Side-chain replacements in a minibinder against a DUF2237 protein

The target is a DUF2237 domain-containing protein from Halobacteriales: MTDEPDRNVYGTELRPCSAEPETGFLRDGHCRHLRRDPGRHEVCAVLTEEFLQFSKSQGNDLMTPQPELDFPGLEPGDRWCLCLPRWIEAREAGHAPRIVLEATHERVLDEIDPDTLREYEFDPRDESD

The starting design is a minibinder of 63 residues: NTMKKAKETLEKIKKAKSKDEAVKELIKLYKEQGLDMSKLKKYYPNWDSKEDVIFFLKYEFGL

Modelled complex:
């Protein structure tokens, strides 16, 4: 039987990360695991100013608009499917953003310990009830 | 010729230190050769690494 699908780190159905901005390697809003995706865009992160500035300093500028490419730049608070190595790099430097675990692919567990993921969990309940 | 320039650009991108550097070289190729930018605009937002740029260039030019 073939697979169904992408599961999140809880082992349940992978939830959408963001439709606006439309994220994901396939631009379908999901942080899928794909063999043809060398970056492994599997971590659904809630971007921060701190992370965006760090990422720019590491040669991955996600915040500066690129008008010739119709790219307005990402902003703090945007949800984005980050490359797994980029998230790890940021964590090692102390700049990693929080992660939406329901929208983060289970395959990240190949590289990231579950306790570490829980440490960075974005808790929507922090926004008032 | 455009194919020769694409191969030269691929070699520059392989030596690039970052995704940002690779993207600058790719944009330069497209502008100098008058290539249609629509696919570049479509896929650019999903690139986080130099390897994404390499994959795009190889696929588009059959390299």
């Amino acid at each position: 039987m073939t697979d169904e699908p992408d599961r999140n780190v809880y082992g349940t159905e992978l939830r959408p990360c963001s439709a606006e901005p439309e994220t994901g390697f396939l631009r379908d809003g999901h942080c899928r695991h794909l063999r043809r995706d060398p970056g492994r865009h599997e971590v659904c992160a809630v971007l921060t100013e701190e992370f965006l500035q760090f990422s720019k300093s590491q040669g991955n500028d996600l915040m500066t608009p690129q008008p010739e490419l119709d790219f307005p730049g990402l902003e703090p608070g945007d949800r984005w499917c980050l490359c797994l190595p980029r998230w790890i790099e940021a964590r090692e430097a102390g700049h990693a953003p929080r992660i939406v675990l329901e929208a983060t692919h289970e395959r990240v567990l190949d590289e990231i310990d579950p306790d570490t993921l829980r440490e960075y969990e974005f808790d929507p309940r922090d926004e008032s009830d | 010729n455009t194919m020769k320039k694409a191969k030269e650009t691929l070699e520059k991108i392989k030596k690039a230190k970052s995704k940002d550097e690779a993207v600058k070289e790719l944009i330069k190729l497209y502008k100098e050769q008058g290539l249609d930018m629509s696919k570049l605009k479509k896929y650019y937002p999903n690139w986080d690494s130099k390897e994404d740029v390499i994959f795009f260039l190889k696929y588009e030019f059959g390299l």

All structures and outcomes here are computed predictions, not measurements.

What does serine do in place of the binder's Asp20, which hydrogen-bonds from helix 2 to the target backbone at Gly59, Asn60 and Asp61? The variant scores below the starting design, which remains the current lead. The complex cannot be modelled reliably, but serine may be too short to reproduce aspartate's side-chain bonds.

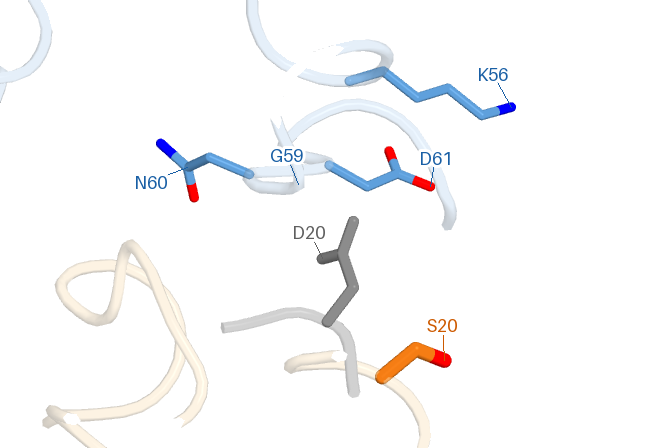
Serine (orange) in place of Asp20 (gray), with target residues Lys56, Gly59, Asn60 and Asp61 (blue). In every panel, a dashed line is a polar contact in that particular model; some don't hold up in repeat predictions, and the text doesn't count them.

How about serine in place of Asn46 in helix 3, whose side chain bonds to the target's Gly24 backbone and rests against Arg27? The score hardly moves, and asparagine stays. Both contacts disappear, while a bond from the binder's backbone to the target's His41 survives, suggesting that the amide is dispensable.

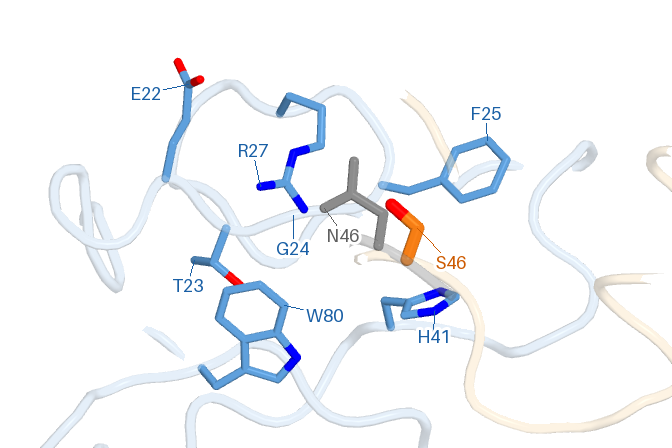
Serine in place of Asn46, with target Gly24, Arg27 and His41.

Leu40, also in helix 3, lies against the target's Leu69, so what follows from phenylalanine in its place? Predicted binding is about the same, and leucine is retained. The ring still meets Leu69, but the binder's Ile27 no longer does, perhaps cancelling any benefit of the extra bulk.

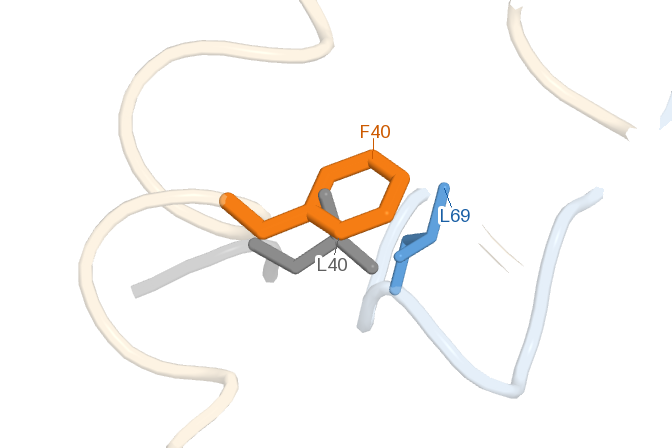
Phenylalanine in place of Leu40, with target Leu69.

What comes of glutamate in place of Tyr59, a helix 4 residue with no lasting target contact? The replacement is predicted to strengthen binding, and this variant becomes the current lead. Glutamate makes no steady contact either. The binder's Asn46 gains a bond to the target's Phe25 backbone, but the contacts do not clearly explain the improvement.

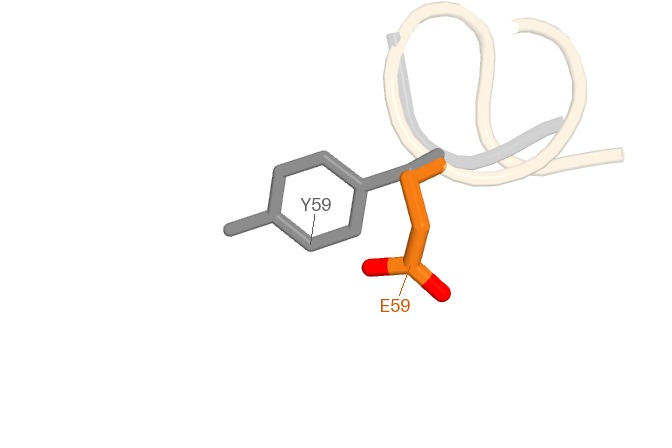
Glutamate in place of Tyr59, with no target residue near enough to draw.

How does methionine fare in place of Asn46, which now touches the target's Phe25 and bonds to its backbone, as well as to His41? It scores below the current lead and is dropped. Methionine lies against the target's Gly24, Phe25 and His41 and keeps the His41 bond. Losing the Phe25 bond may be the cost in this particular design.

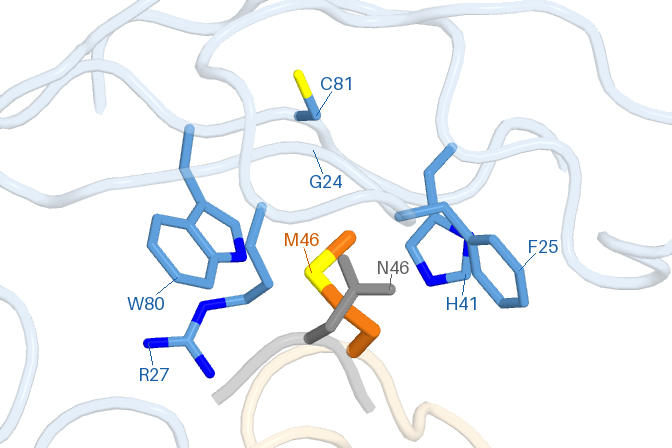
Methionine in place of Asn46, with target Gly24, Phe25 and His41.

Lys19 in helix 2 rests on the target's Asn60 and hydrogen-bonds to it, so what happens with glutamine in its place? This is predicted to weaken binding greatly, and lysine stays. No dependable bound arrangement emerges; the site may need lysine's reach or positive charge.

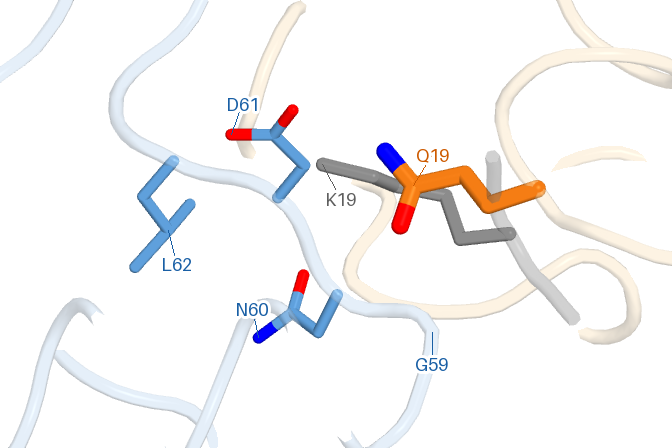
Glutamine in place of Lys19, with target Gly59, Asn60 and Asp61.

What about glutamine in place of Asp48, a binder loop residue that touches the target's Cys83 and Arg86 and bonds to the latter through its backbone? The variant scores far above the current lead and takes over. Gln48 keeps the Arg86 bond, nestles against the target's Asn60, Leu82 and Cys83, and hydrogen-bonds to the strand backbone at Cys81 and Cys83. An amide both donates and accepts hydrogen bonds, which, with the added length, probably suits this strand. Binder residues Lys42, Tyr43 and Pro45 also gain contacts with the target's Arg27.

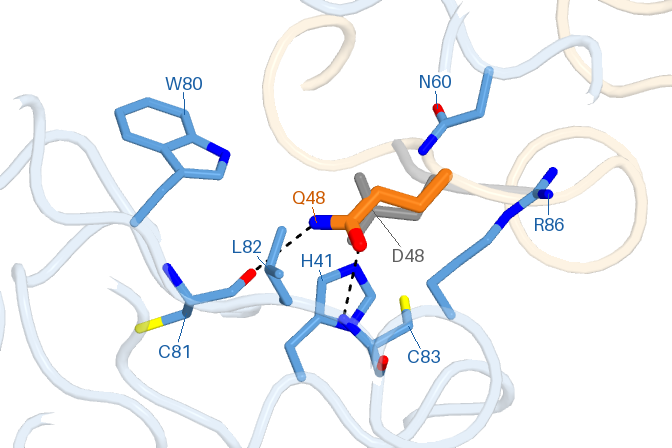
Glutamine in place of Asp48, with target Asn60, Cys81, Leu82, Cys83 and Arg86.

With Gln48 present, what does methionine do in place of Asn46, whose side chain now bonds to the target backbone at Gly24 and Phe25 and touches Arg27? It scores level with the current lead, which is unchanged. Methionine spreads over the target's Thr23, Gly24, Arg27, His41 and Trp80, and the binder's Asp52 gains a bond to His41. These contacts may offset the lost bonds, so the cost of this replacement appears to depend on its neighbours.

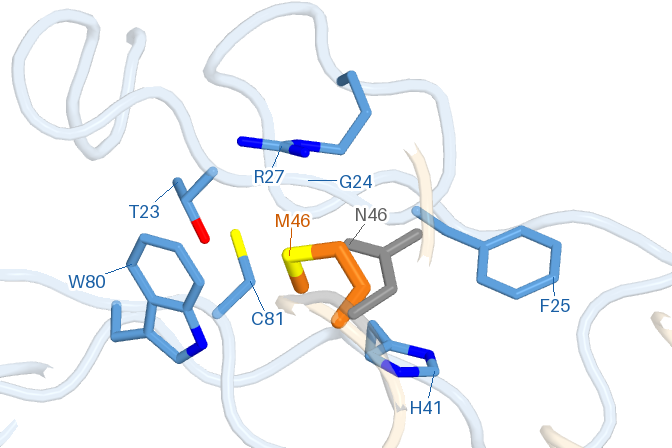
Methionine in place of Asn46, with target Thr23, Gly24, Arg27, His41 and Trp80.

What if serine stands in place of Lys19, which engages the target's Asn60 and shares a backbone bond with Gly59? The variant falls far below the current lead and is set aside. Serine keeps only the Gly59 bond, and the binder's Asp20 and Asn46 lose bonds to the target backbone at Asn60 and Gly24, respectively. Lysine may therefore also help seat its neighbour.

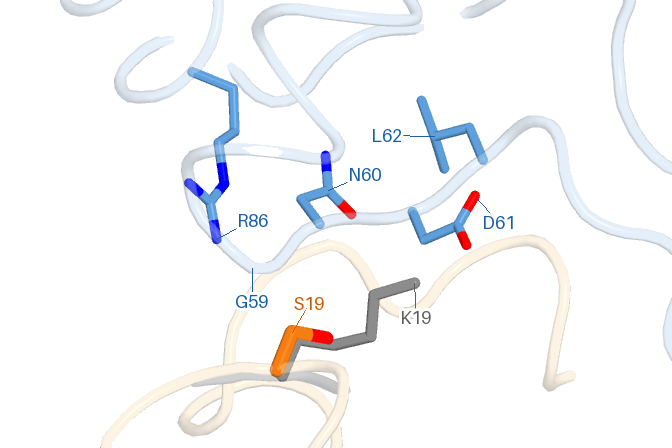
Serine in place of Lys19, with target Gly59, Asn60 and Asp61.

And tyrosine in place of Lys19, facing the same Gly59 and Asn60 of the target? Predicted binding weakens sharply, so lysine remains. The binder's placement becomes uncertain. Since small, medium and large neutral residues all lose heavily, the charged tip on a flexible chain is probably what matters.

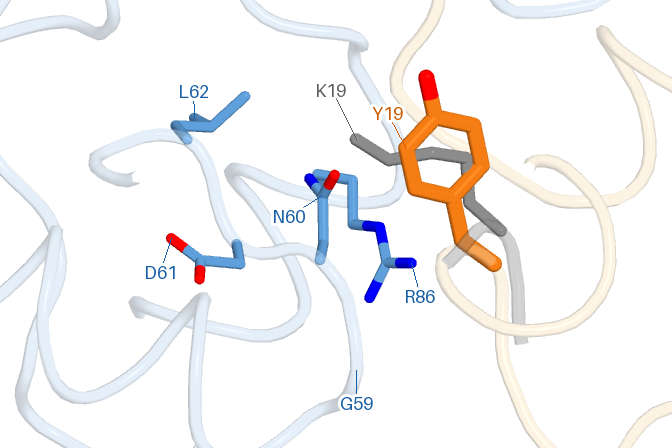
Tyrosine in place of Lys19, with target Gly59, Asn60 and Leu62.

What is the effect of arginine in place of Gln48, the binder's link to the target backbone at Cys81 and Cys83? It scores far below the current lead and is discarded. There is no trustworthy model of its contacts, but arginine's side chain cannot accept hydrogen bonds, and its bulk and charge may sit poorly near the target's Arg86.

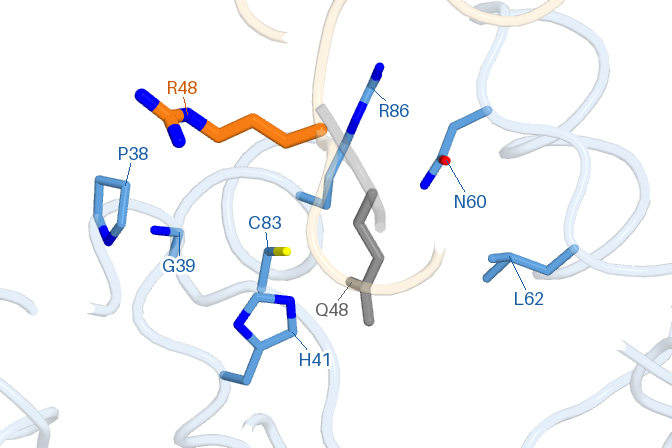
Arginine in place of Gln48, with target His41, Asn60, Cys83 and Arg86.

Ser49 in the binder's loop only grazes the target's Arg86, so how does isoleucine do in its place? It is predicted to strengthen binding and joins the current lead. Ile49 presses against the target's Gly39 and Arg86, while the binder's Glu51 now reaches the target's Pro38. The larger nonpolar side chain likely covers surface that serine leaves open.

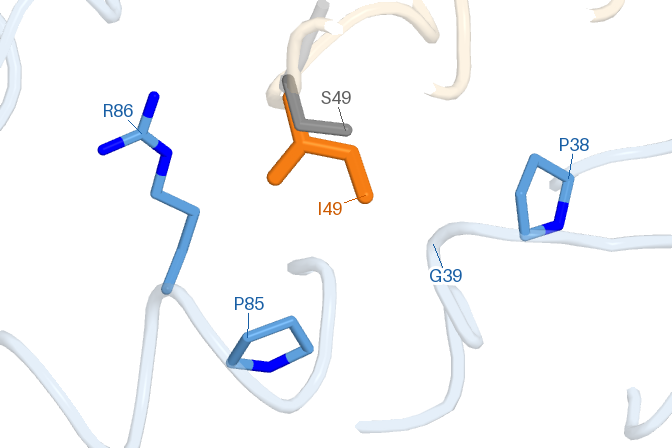
Isoleucine in place of Ser49, with target Pro38, Gly39 and Arg86.

What results from lysine in place of Tyr43, which leans from helix 3 onto the target's Arg27? The score is much the same, and tyrosine is kept. Lysine just brushes the target's Phe25, and the binder's Leu40, Lys41 and Asn46 give up contacts with the target's Leu69, Asp70 and Gly24. Why these losses cost so little is unclear.

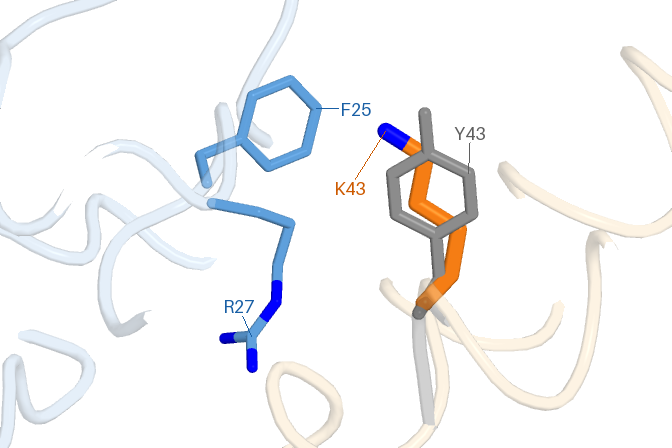
Lysine in place of Tyr43, with target Phe25 and Arg27.

How does leucine compare in place of Ile49, which sits against the target's Gly39 and Arg86? Predicted binding holds steady, and isoleucine stays. Leucine keeps both contacts and adds the target's Cys83 and Pro85, suggesting that nonpolar bulk matters more here than exact branching.

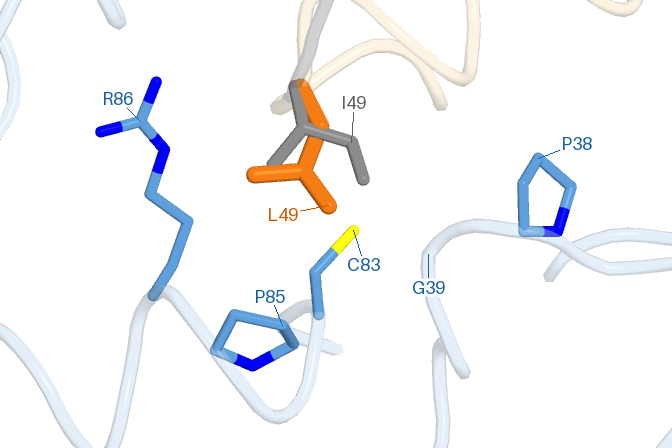
Leucine in place of Ile49, with target Gly39, Cys83, Pro85 and Arg86.

Tyr44 in helix 3 lies among the target's Gln66, Leu69 and Phe71, so what does tryptophan do in its place? The variant scores far below the current lead and is not kept. Tryptophan touches the same residues, while the binder's Leu40 parts from the target's Leu69. The larger ring may disturb the fit, though the contacts hardly explain so large a drop.

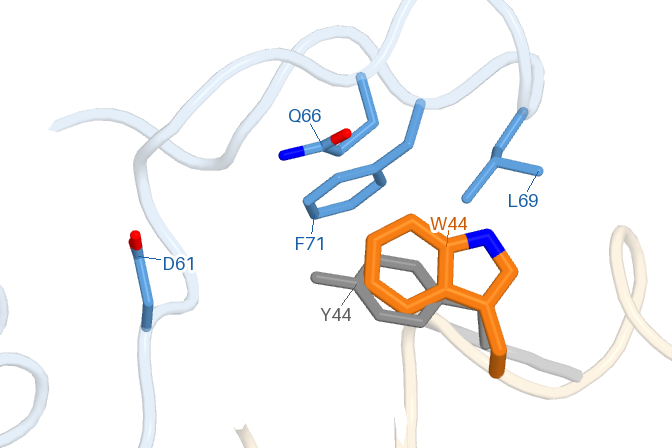
Tryptophan in place of Tyr44, with target Gln66, Leu69 and Phe71.

What happens with isoleucine in place of Glu51, which meets the target's Pro38 from helix 4? The two score about equally, leaving glutamate in the current lead. Isoleucine also meets Pro38, so charge seems unnecessary here. Elsewhere, the binder gains contact with the target's Phe25 and loses some with Leu69 and Arg27.

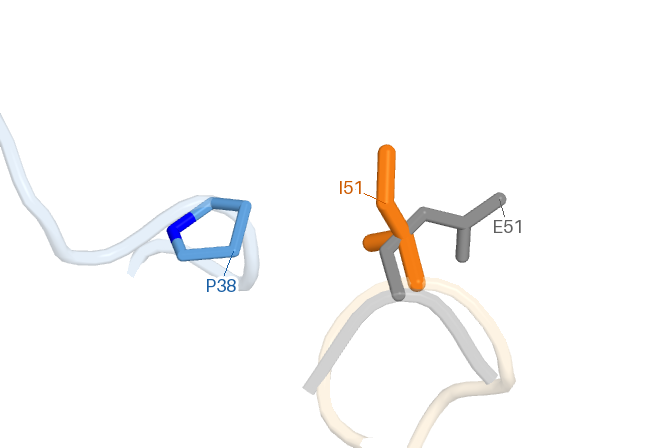
Isoleucine in place of Glu51, with target Pro38.

What of asparagine in place of Phe55, whose ring extends from helix 4 to the target's Phe25, Arg36 and Pro38? Predicted binding is essentially unchanged, and phenylalanine remains. Asparagine reaches only Pro38, implying that the ring's other contacts add little.

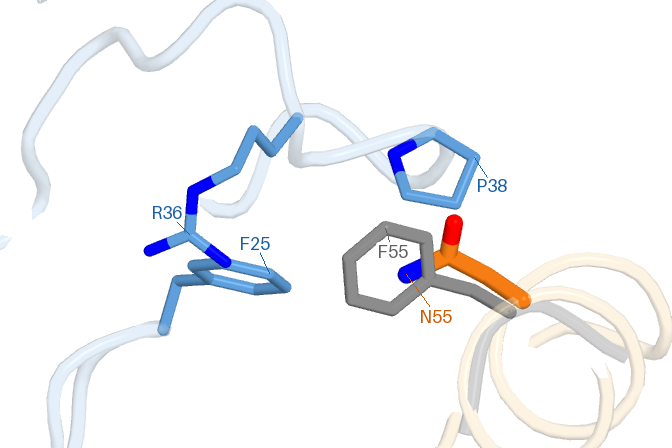
Asparagine in place of Phe55, with target Phe25, Arg36 and Pro38.

How does isoleucine fare in place of Gln48, which bonds to the target backbone at Cys81 and Cys83? It is predicted to weaken binding greatly, and glutamine stays. Isoleucine touches the target's His41, Asn60, Leu82, Cys83 and Arg86 and preserves the backbone bond to Arg86, but the strand bonds vanish. Nonpolar contact apparently cannot substitute for them.

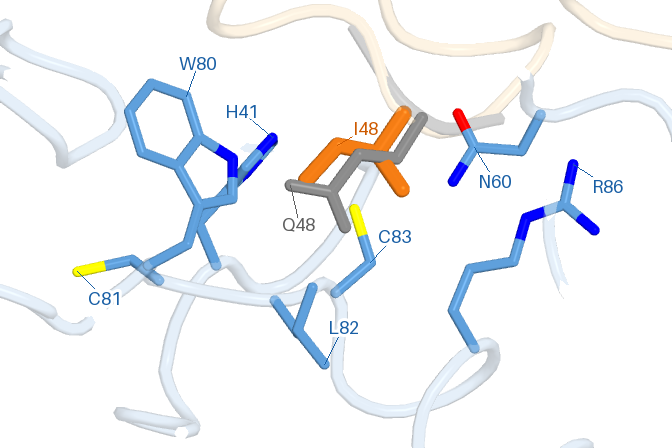
Isoleucine in place of Gln48, with target His41, Cys81, Leu82, Cys83 and Arg86.

The best design overall scores far above the start, with glutamine in place of Asp48, isoleucine in place of Ser49 and glutamate in place of Tyr59: NTMKKAKETLEKIKKAKSKDEAVKELIKLYKEQGLDMSKLKKYYPNWQIKEDVIFFLKEEFGL

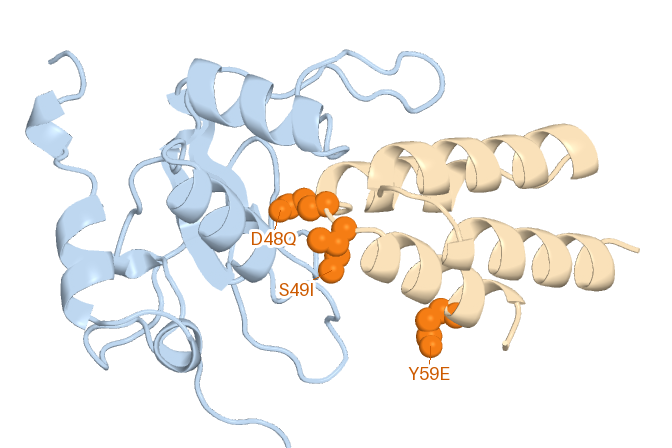
The final complex, with the target pale blue, the binder pale orange and side chains that differ from the start as orange spheres.

The predictions favor a binder that hydrogen-bonds to this target's backbone: glutamine at position 48 for the target strand at Cys81 and Cys83, and aspartate at 20, beside lysine at 19, for the target loop from Gly59 to Asp61. They also favor tyrosine at 44 against the target's Gln66, Leu69 and Phe71, and isoleucine or leucine at 49 against its Gly39 and Arg86. Glutamate is preferred to tyrosine at binder position 59, for no evident reason.

Binder positions 40, 43, 51 and 55 each tolerate the one alternative tried, while 46 accepts serine and, depending on context, methionine. The choices predicted to cost binding are aspartate, arginine or isoleucine at 48, glutamine, serine or tyrosine at 19, serine at 20 or 49, and tryptophan at 44.